# Nanobody variants against a YokE-like PH domain-containing protein

The nanobody covered a mostly β-stranded surface of its target, a YokE-like PH domain-containing protein from Bacillaceae. This surface mixed aromatic and charged side chains, and took in a short loop and a helical edge.

Target sequence: MLYRHSYYCVTRSIHNGQQLYQEEECYLILSEDKITTDRNVFDLKHVFDMSYKDTVGLYGFLYLHTNKGVFSYNVKHAPDELIQIFHSLK

Starting nanobody: QVQLVESGGGLVQAGGSLRLSCAASGSTSGIHWMGWYRQAPGKQRELVAAITNSGNLAYGDFVKGRFTISRGNAKNTVYLQMNSLSVEDTAVYYCAAFDLAGGPEEAEYWGQGTQVTVSS

Structure prediction before any mutation:
């Protein structure tokens, strides 16, 4: 593990007949040859770029640009160091 | 908002070449990368090539040096030179762009696709 960055999975549930929105802290883990999330394992050679979009809302968006498309992750902190380490491995 | 227009697809014999073009128009200043994905019937979409605004290149594993992506002088146009084509390259080729200046729903843009058919 070279670096770990938190992202957030939003879960909707029903409590007393009303919707509740809960977030769960998840991790995007960068290693020498992989990026691992709670739902995916990406071979690093198939991720050709990583980028971040800040927003005015609760979350910014971290994007993985891959051979299968773009994957987005809700982040609360700008992933500047993660992106720097990613580019050092390319 | 970005609009992408592909051209250059068609029918070609195996071993032949094609050159695809994609022109972006609209609010193009925030484009982070442009490139192509392809999809053949019954298969998942896969990256063919991409070029970032800084000039970095990516190619799908199946390309094996046969295709070259390049950027036009105006930087809103990308080209895909496809050499040594085989029947396995038959697919719809979609121009794609990613725009960091747009909103989350408007970050990815796709062209209508251009058919490439390689006959043996």
């Amino acid at each position: 593990m070279l670096y770990r960055h938190s992202y957030y999975c939003v879960t909707r549930s029903i409590h007393n007949g009303q919707q509740l929105y809960q977030e769960e802290e998840c991790y995007l883990i960068l290693s020498e040859d992989k990026i691992t999330t709670d739902r995916n394992v990406f071979d690093l050679k198939h991720v050709f770029d990583m980028s971040y979009k800040d927003t005015v809302g609760l979350y910014g968006f971290l994007y993985l640009h891959t051979n299968k498309g773009v994957f987005s992750y809700n982040v609360k902190h700008a992933p500047d160091e993660l992106i720097q380490i990613f580019h050092s491995l390319k | 908002q970005v609009q992408l227009v592909e051209s250059g697809g068609g029918l070609v014999q195996a071993g032949g070449s094609l050159r695809l073009s994609c022109a972006a128009s609209g609010s193009t200043s925030g484009i982070h990368w442009m490139g192509w994905y392809r999809q053949a019937p019954g298969k998942q979409r896969e990256l063919v090539a991409a070029i970032t605004n800084s000039g970095n290149l990516a190619y799908g594993d199946f390309v094996k040096g046969r295709f070259t992506i390049s950027r036009g002088n105006a930087k809103n146009t990308v080209y895909l030179q496809m050499n040594s084509l085989s029947v396995e390259d038959t697919a719809v080729y979609y121009c794609a762009a990613f725009d960091l200046a747009g909103g989350p729903e408007e970050a990815e843009y796709w062209g209508q696709g251009t058919q490439v058919t390689v006959s043996s």

Residues are numbered sequentially along each chain, without an antibody numbering scheme. All structures and binding outcomes here were computed, and none was measured.

At the start, binder W33 in CDR1 lay against target F48, H65 and V70 and hydrogen-bonded to that histidine. Binder CDR2 also met target F48, while the framework held the target's T66–G69 stretch. CDR3 spread across target F61, Y63, H65 and V70, and its backbone hydrogen-bonded to target K53. This design was the first lead.

## 1. H32S+W33M

The CDR1 swaps H32S+W33M left predicted binding about the same, so the lead stood. Binder M33 lacked tryptophan's hydrogen bond to target H65, but S32 made one in place of the old bond to target D49. The pose shifted and framework contacts rearranged. The replacement bond may have compensated for losing the tryptophan.

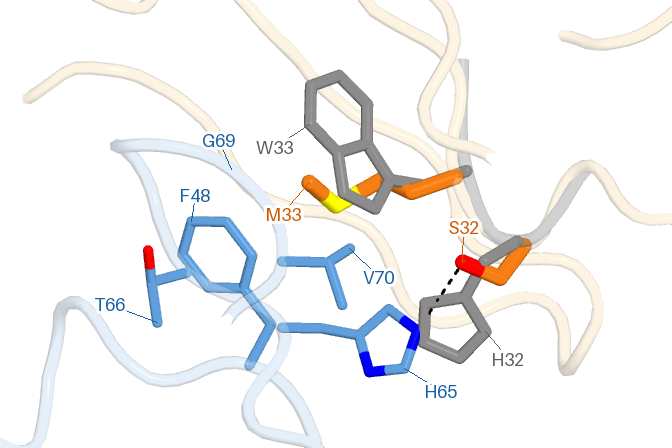
H32S+W33M near target F48, H65 and V70, with the old binder laid onto the new pose, old side chains gray, new ones orange and target residues blue. Only one of the repeated predictions is pictured each time, with dashes for its possible hydrogen bonds; the discussion ignores those that don't recur across predictions.

## 2. W33Y+A58I

W33Y+A58I was predicted to bind far worse and was dropped. Both original side chains had rested on target F48. No reliable pose emerged, so the contacts could not explain the loss.

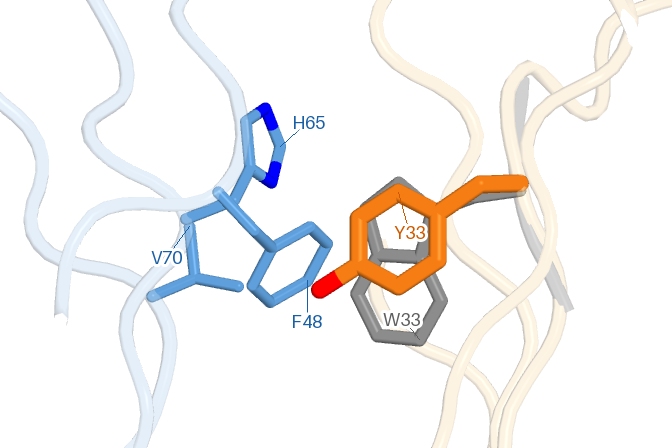
W33Y overlaid on the earlier pose, near target F48, H65 and V70.

## 3. N56R+G102L

N56R+G102L was predicted to bind better and became the current lead. In CDR2, R56 grazed target F48, D49 and H87, where asparagine had made no steady contact. In CDR3, L102 brushed target Y63 and binder P104 settled against that ring, while positions 100 and 102 lost their backbone bonds to target K53. Extra cover for the tyrosine may have helped, but neither swap was tested alone.

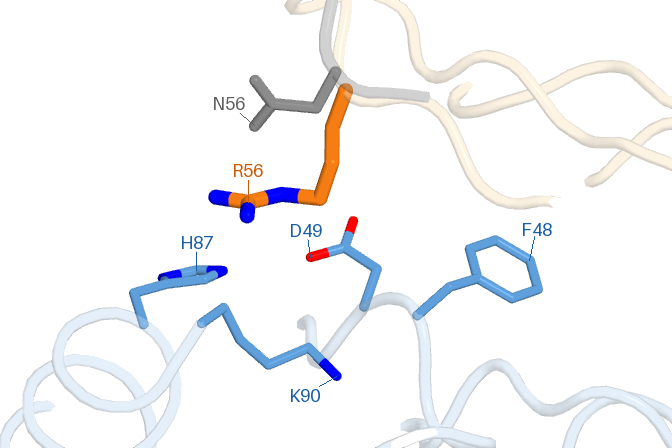
N56R beside target F48, D49, H87 and K90.

## 4. A101D+E108L

With A101D+E108L, the nanobody was predicted to bind far better, and both CDR3 swaps were kept. Binder D101 formed a salt bridge with target K53, replacing a backbone hydrogen bond. Binder L108 lay against target V70, as glutamate had. The pair plausibly matched the surface better, bringing an acid to a lysine and removing one from beside a nonpolar valine.

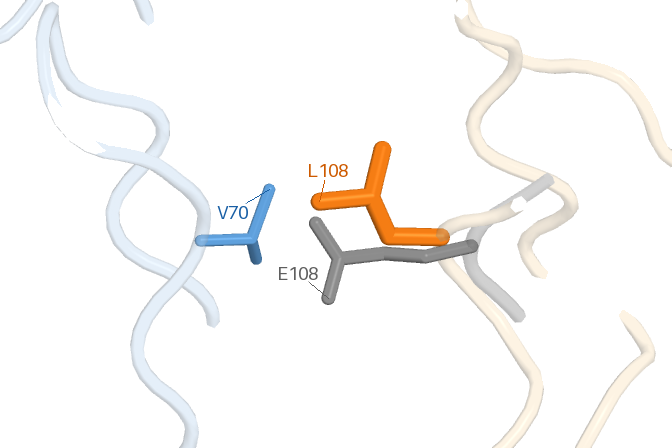
E108L beside target V70.

## 5. D101Y+L108F

D101Y+L108F was set aside, being predicted to bind worse than the current lead. Binder Y101 traded the salt bridge to target K53 for a backbone hydrogen bond, while F108 reached target G69 as well as V70. The wider contact apparently did not repay the lost charge pair.

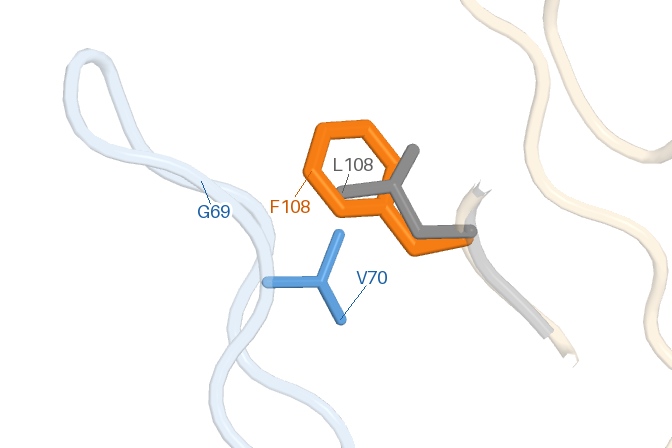
L108F beside target G69 and V70.

## 6. R56Y+L108T

Predicted binding was worse with R56Y+L108T, and the lead stayed. Binder Y56 only skimmed target F48 and K90, and T108 kept little of leucine's contact with target V70. A shorter, more polar side chain probably covered the valine less well, although losing the arginine may also have mattered.

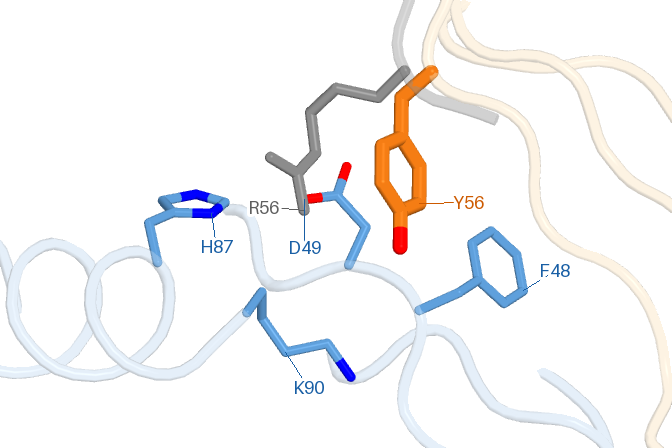
R56Y near target F48, D49, H87 and K90.

## 7. L100G+G103D

The CDR3 variant L100G+G103D was predicted to bind far worse and was discarded. Binder L100 had leaned on target K53 and Y63, with G103 just reaching that tyrosine. Removing the leucine and constraining a flexible position could both have disturbed the loop, but there was no dependable pose to inspect.

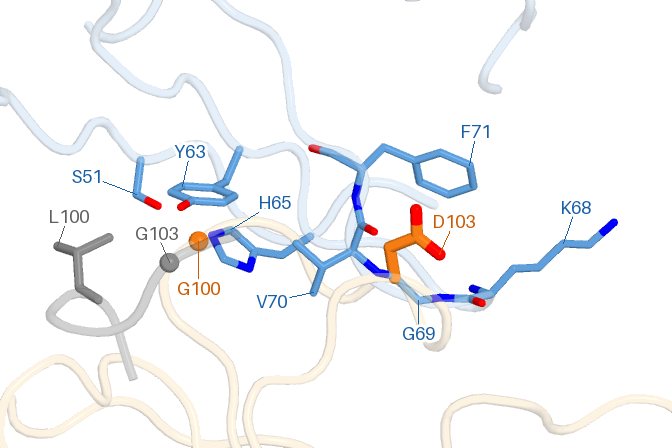
L100G+G103D overlaid on the earlier pose, near target S51, Y63, H65 and V70.

## 8. H32I+G103S

H32I+G103S, predicted to bind better, became the current lead. Binder I32 gave up histidine's hydrogen bond to target D49 and only brushed target S51 and H65. Binder S103 touched target Y63 as lightly as glycine had. These contacts did not explain the gain.

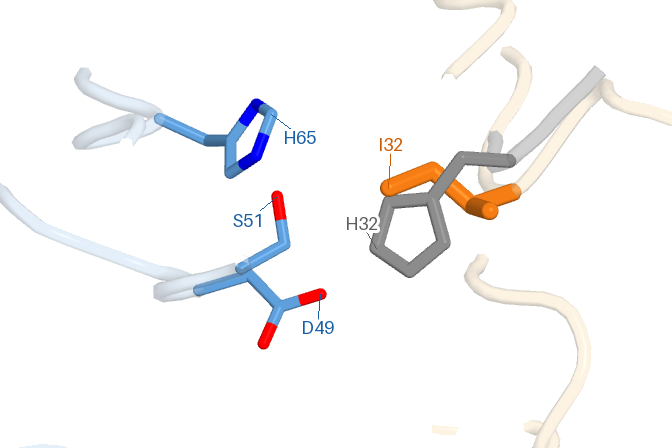
H32I beside target D49, S51 and H65.

## 9. I32T+R56K

I32T+R56K made little difference to predicted binding and was not adopted. Binder T32 lost isoleucine's faint contacts, while K56 kept a positive charge near target H87 and grazed target F48. Both positions seemed peripheral enough to accept modest changes.

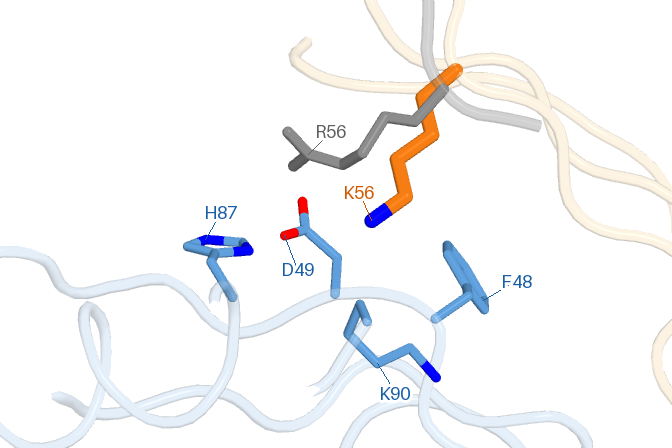
R56K near target F48, D49, H87 and K90.

## 10. A58I+F98S

A58I+F98S was predicted to bind far worse and went no further. Binder A58 had sat against target F48, and F98 had spanned target Y63, H65 and V70. The variant could not be placed with confidence, leaving crowding by isoleucine and loss of the aromatic ring as possible causes.

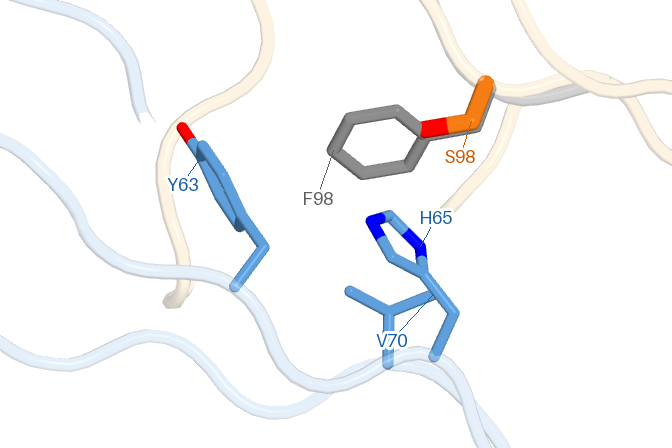
F98S overlaid on the earlier pose, near target Y63, H65 and V70.

## 11. D101Y+L108A

With D101Y+L108A, predicted binding was worse, so the lead held. Binder Y101 again offered target K53 a backbone hydrogen bond instead of a salt bridge, and the small A108 scarcely reached target V70. Either loss could have contributed.

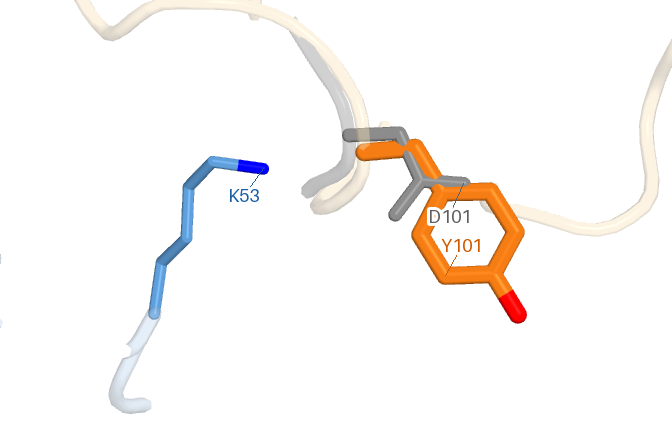
D101Y beside target K53.

## 12. W33F+L108M

W33F+L108M was predicted to bind far worse and was rejected. Binder M108 preserved contact with target V70, and F33 lay against target F48, H65 and V70. Phenylalanine, however, lacks tryptophan's ring NH, and the hydrogen bond to target H65 disappeared. This suggested that aromatic packing alone was insufficient here.

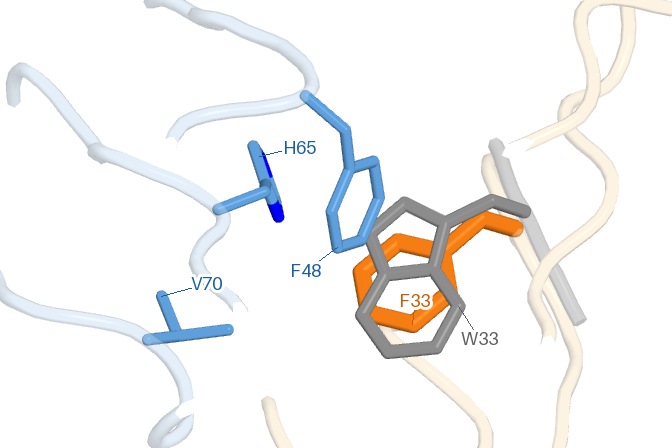
W33F among target F48, H65 and V70.

## 13. I32H+L102S

The variant I32H+L102S was predicted to bind worse, leaving the lead in place. Binder H32 regained its hydrogen bond to target D49 and its packing against target S51, while S102 brushed target Y63 much as leucine had. The contacts gave no clear cause, and showed that an added hydrogen bond need not improve a prediction.

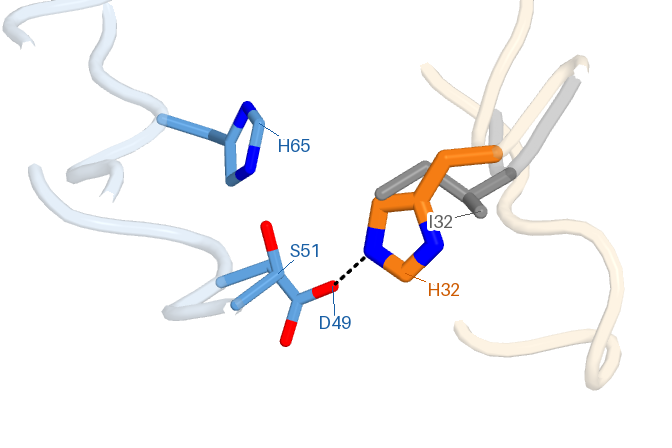
I32H beside target D49, S51 and H65.

## 14. R56W+D101Y

R56W+D101Y worsened predicted binding and was not kept. Binder W56 rested against target K90, whereas arginine had only grazed target H87. Binder Y101 and L102 made backbone bonds to target K53, but the salt bridge was gone, a loss that probably outweighed the new contacts.

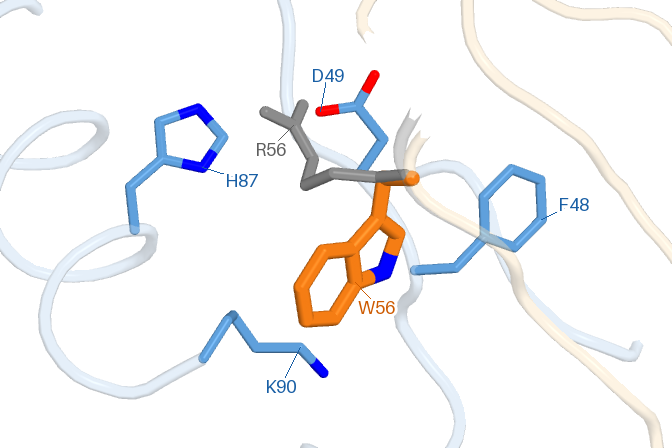
R56W near target F48, D49, H87 and K90.

## 15. L102G+P104R

L102G+P104R was predicted to bind worse and was dropped. Binder R104 kept proline's contact with target F61, lost that with Y63, and hydrogen-bonded to target S72 and N74. Binder G102 skimmed target K53 rather than Y63. The unchanged binder D101 lost its salt bridge, suggesting that swapping out a rigid proline and adding a glycine had altered the loop that positioned it.

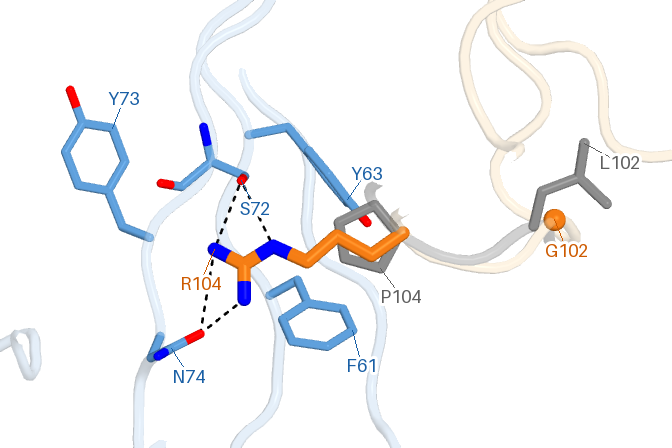
L102G+P104R near target F61, Y63, S72 and N74.

## 16. W33Y+L100W

Carrying W33Y+L100W, the nanobody was predicted to bind far worse, and the lead was retained. Binder Y33 covered target F48, H65 and V70 without the hydrogen bond to H65. Binder W100 met target Y52 and K53, abandoning leucine's contact with target Y63. The missing bond echoed variant 12, though either swap may have been costly.

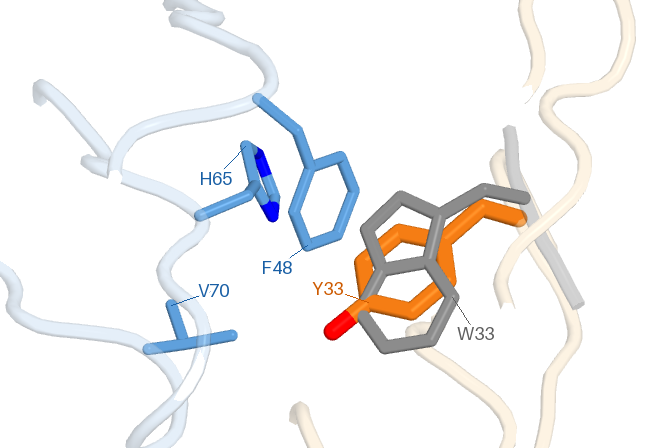
W33Y among target F48, H65 and V70.

## 17. W33Y+P104W

W33Y+P104W was discarded after being predicted to bind far worse. It replaced both the tryptophan bonded to target H65 and the proline lying on target F61 and Y63. The resulting pose was too uncertain to read new contacts from.

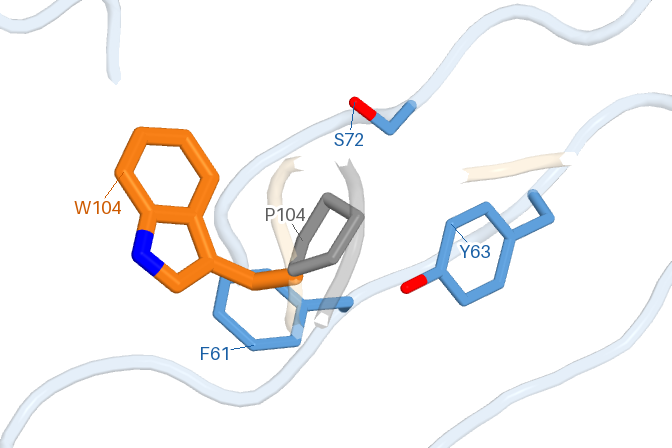
P104W overlaid on the earlier pose, near target F61, Y63 and S72.

## 18. T52R+L100I

T52R+L100I was predicted to bind about as well as the current lead and did not replace it. In CDR2, R52 turned a faint contact with target D49 into a salt bridge. Binder I100 kept target K53 but lost Y63, and binder W33 lost its packing against target H65. The gain and losses may have cancelled.

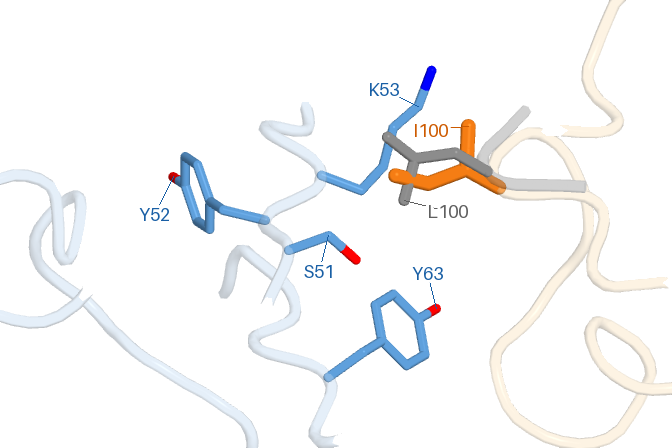
L100I near target S51, Y52, K53 and Y63.

## The final design and what the target wants

Variant 8 was the best overall. It carried H32I+N56R+A101D+G102L+G103S+E108L, had a confidently modelled interface, and was predicted to bind far better than the start.

Final nanobody: QVQLVESGGGLVQAGGSLRLSCAASGSTSGIIWMGWYRQAPGKQRELVAAITNSGRLAYGDFVKGRFTISRGNAKNTVYLQMNSLSVEDTAVYYCAAFDLDLSPEEALYWGQGTQVTVSS

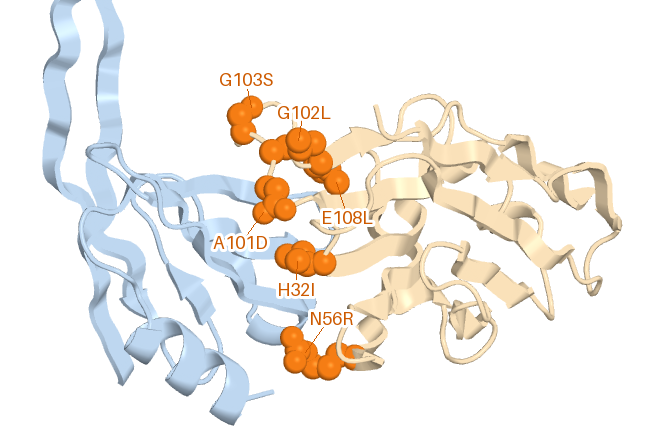
The whole final complex, with the target pale blue, the binder pale orange and side chains that differ from the start as orange spheres.

The predictions favored an aromatic core of binder W33 and F98 over target F48, Y63, H65 and V70, including a hydrogen bond to H65. Around it, they favored an acid at binder 101 for target K53, leucine at 108 for target V70, and nonpolar L100 and P104 against target Y63. Binder A50 and A58 supplied small side chains against target F48, while framework Y37, L47 and D61, never varied, held the target's loop and helical edge. Binder positions 32 and 56 allowed more latitude.

Because swaps came in pairs, lessons about single residues remained inferences. With that caution, the predictions argued against phenylalanine or tyrosine at binder 33, isoleucine at 58, small side chains at 98, 100 or 108, and CDR3 changes that broke the salt bridge to target K53.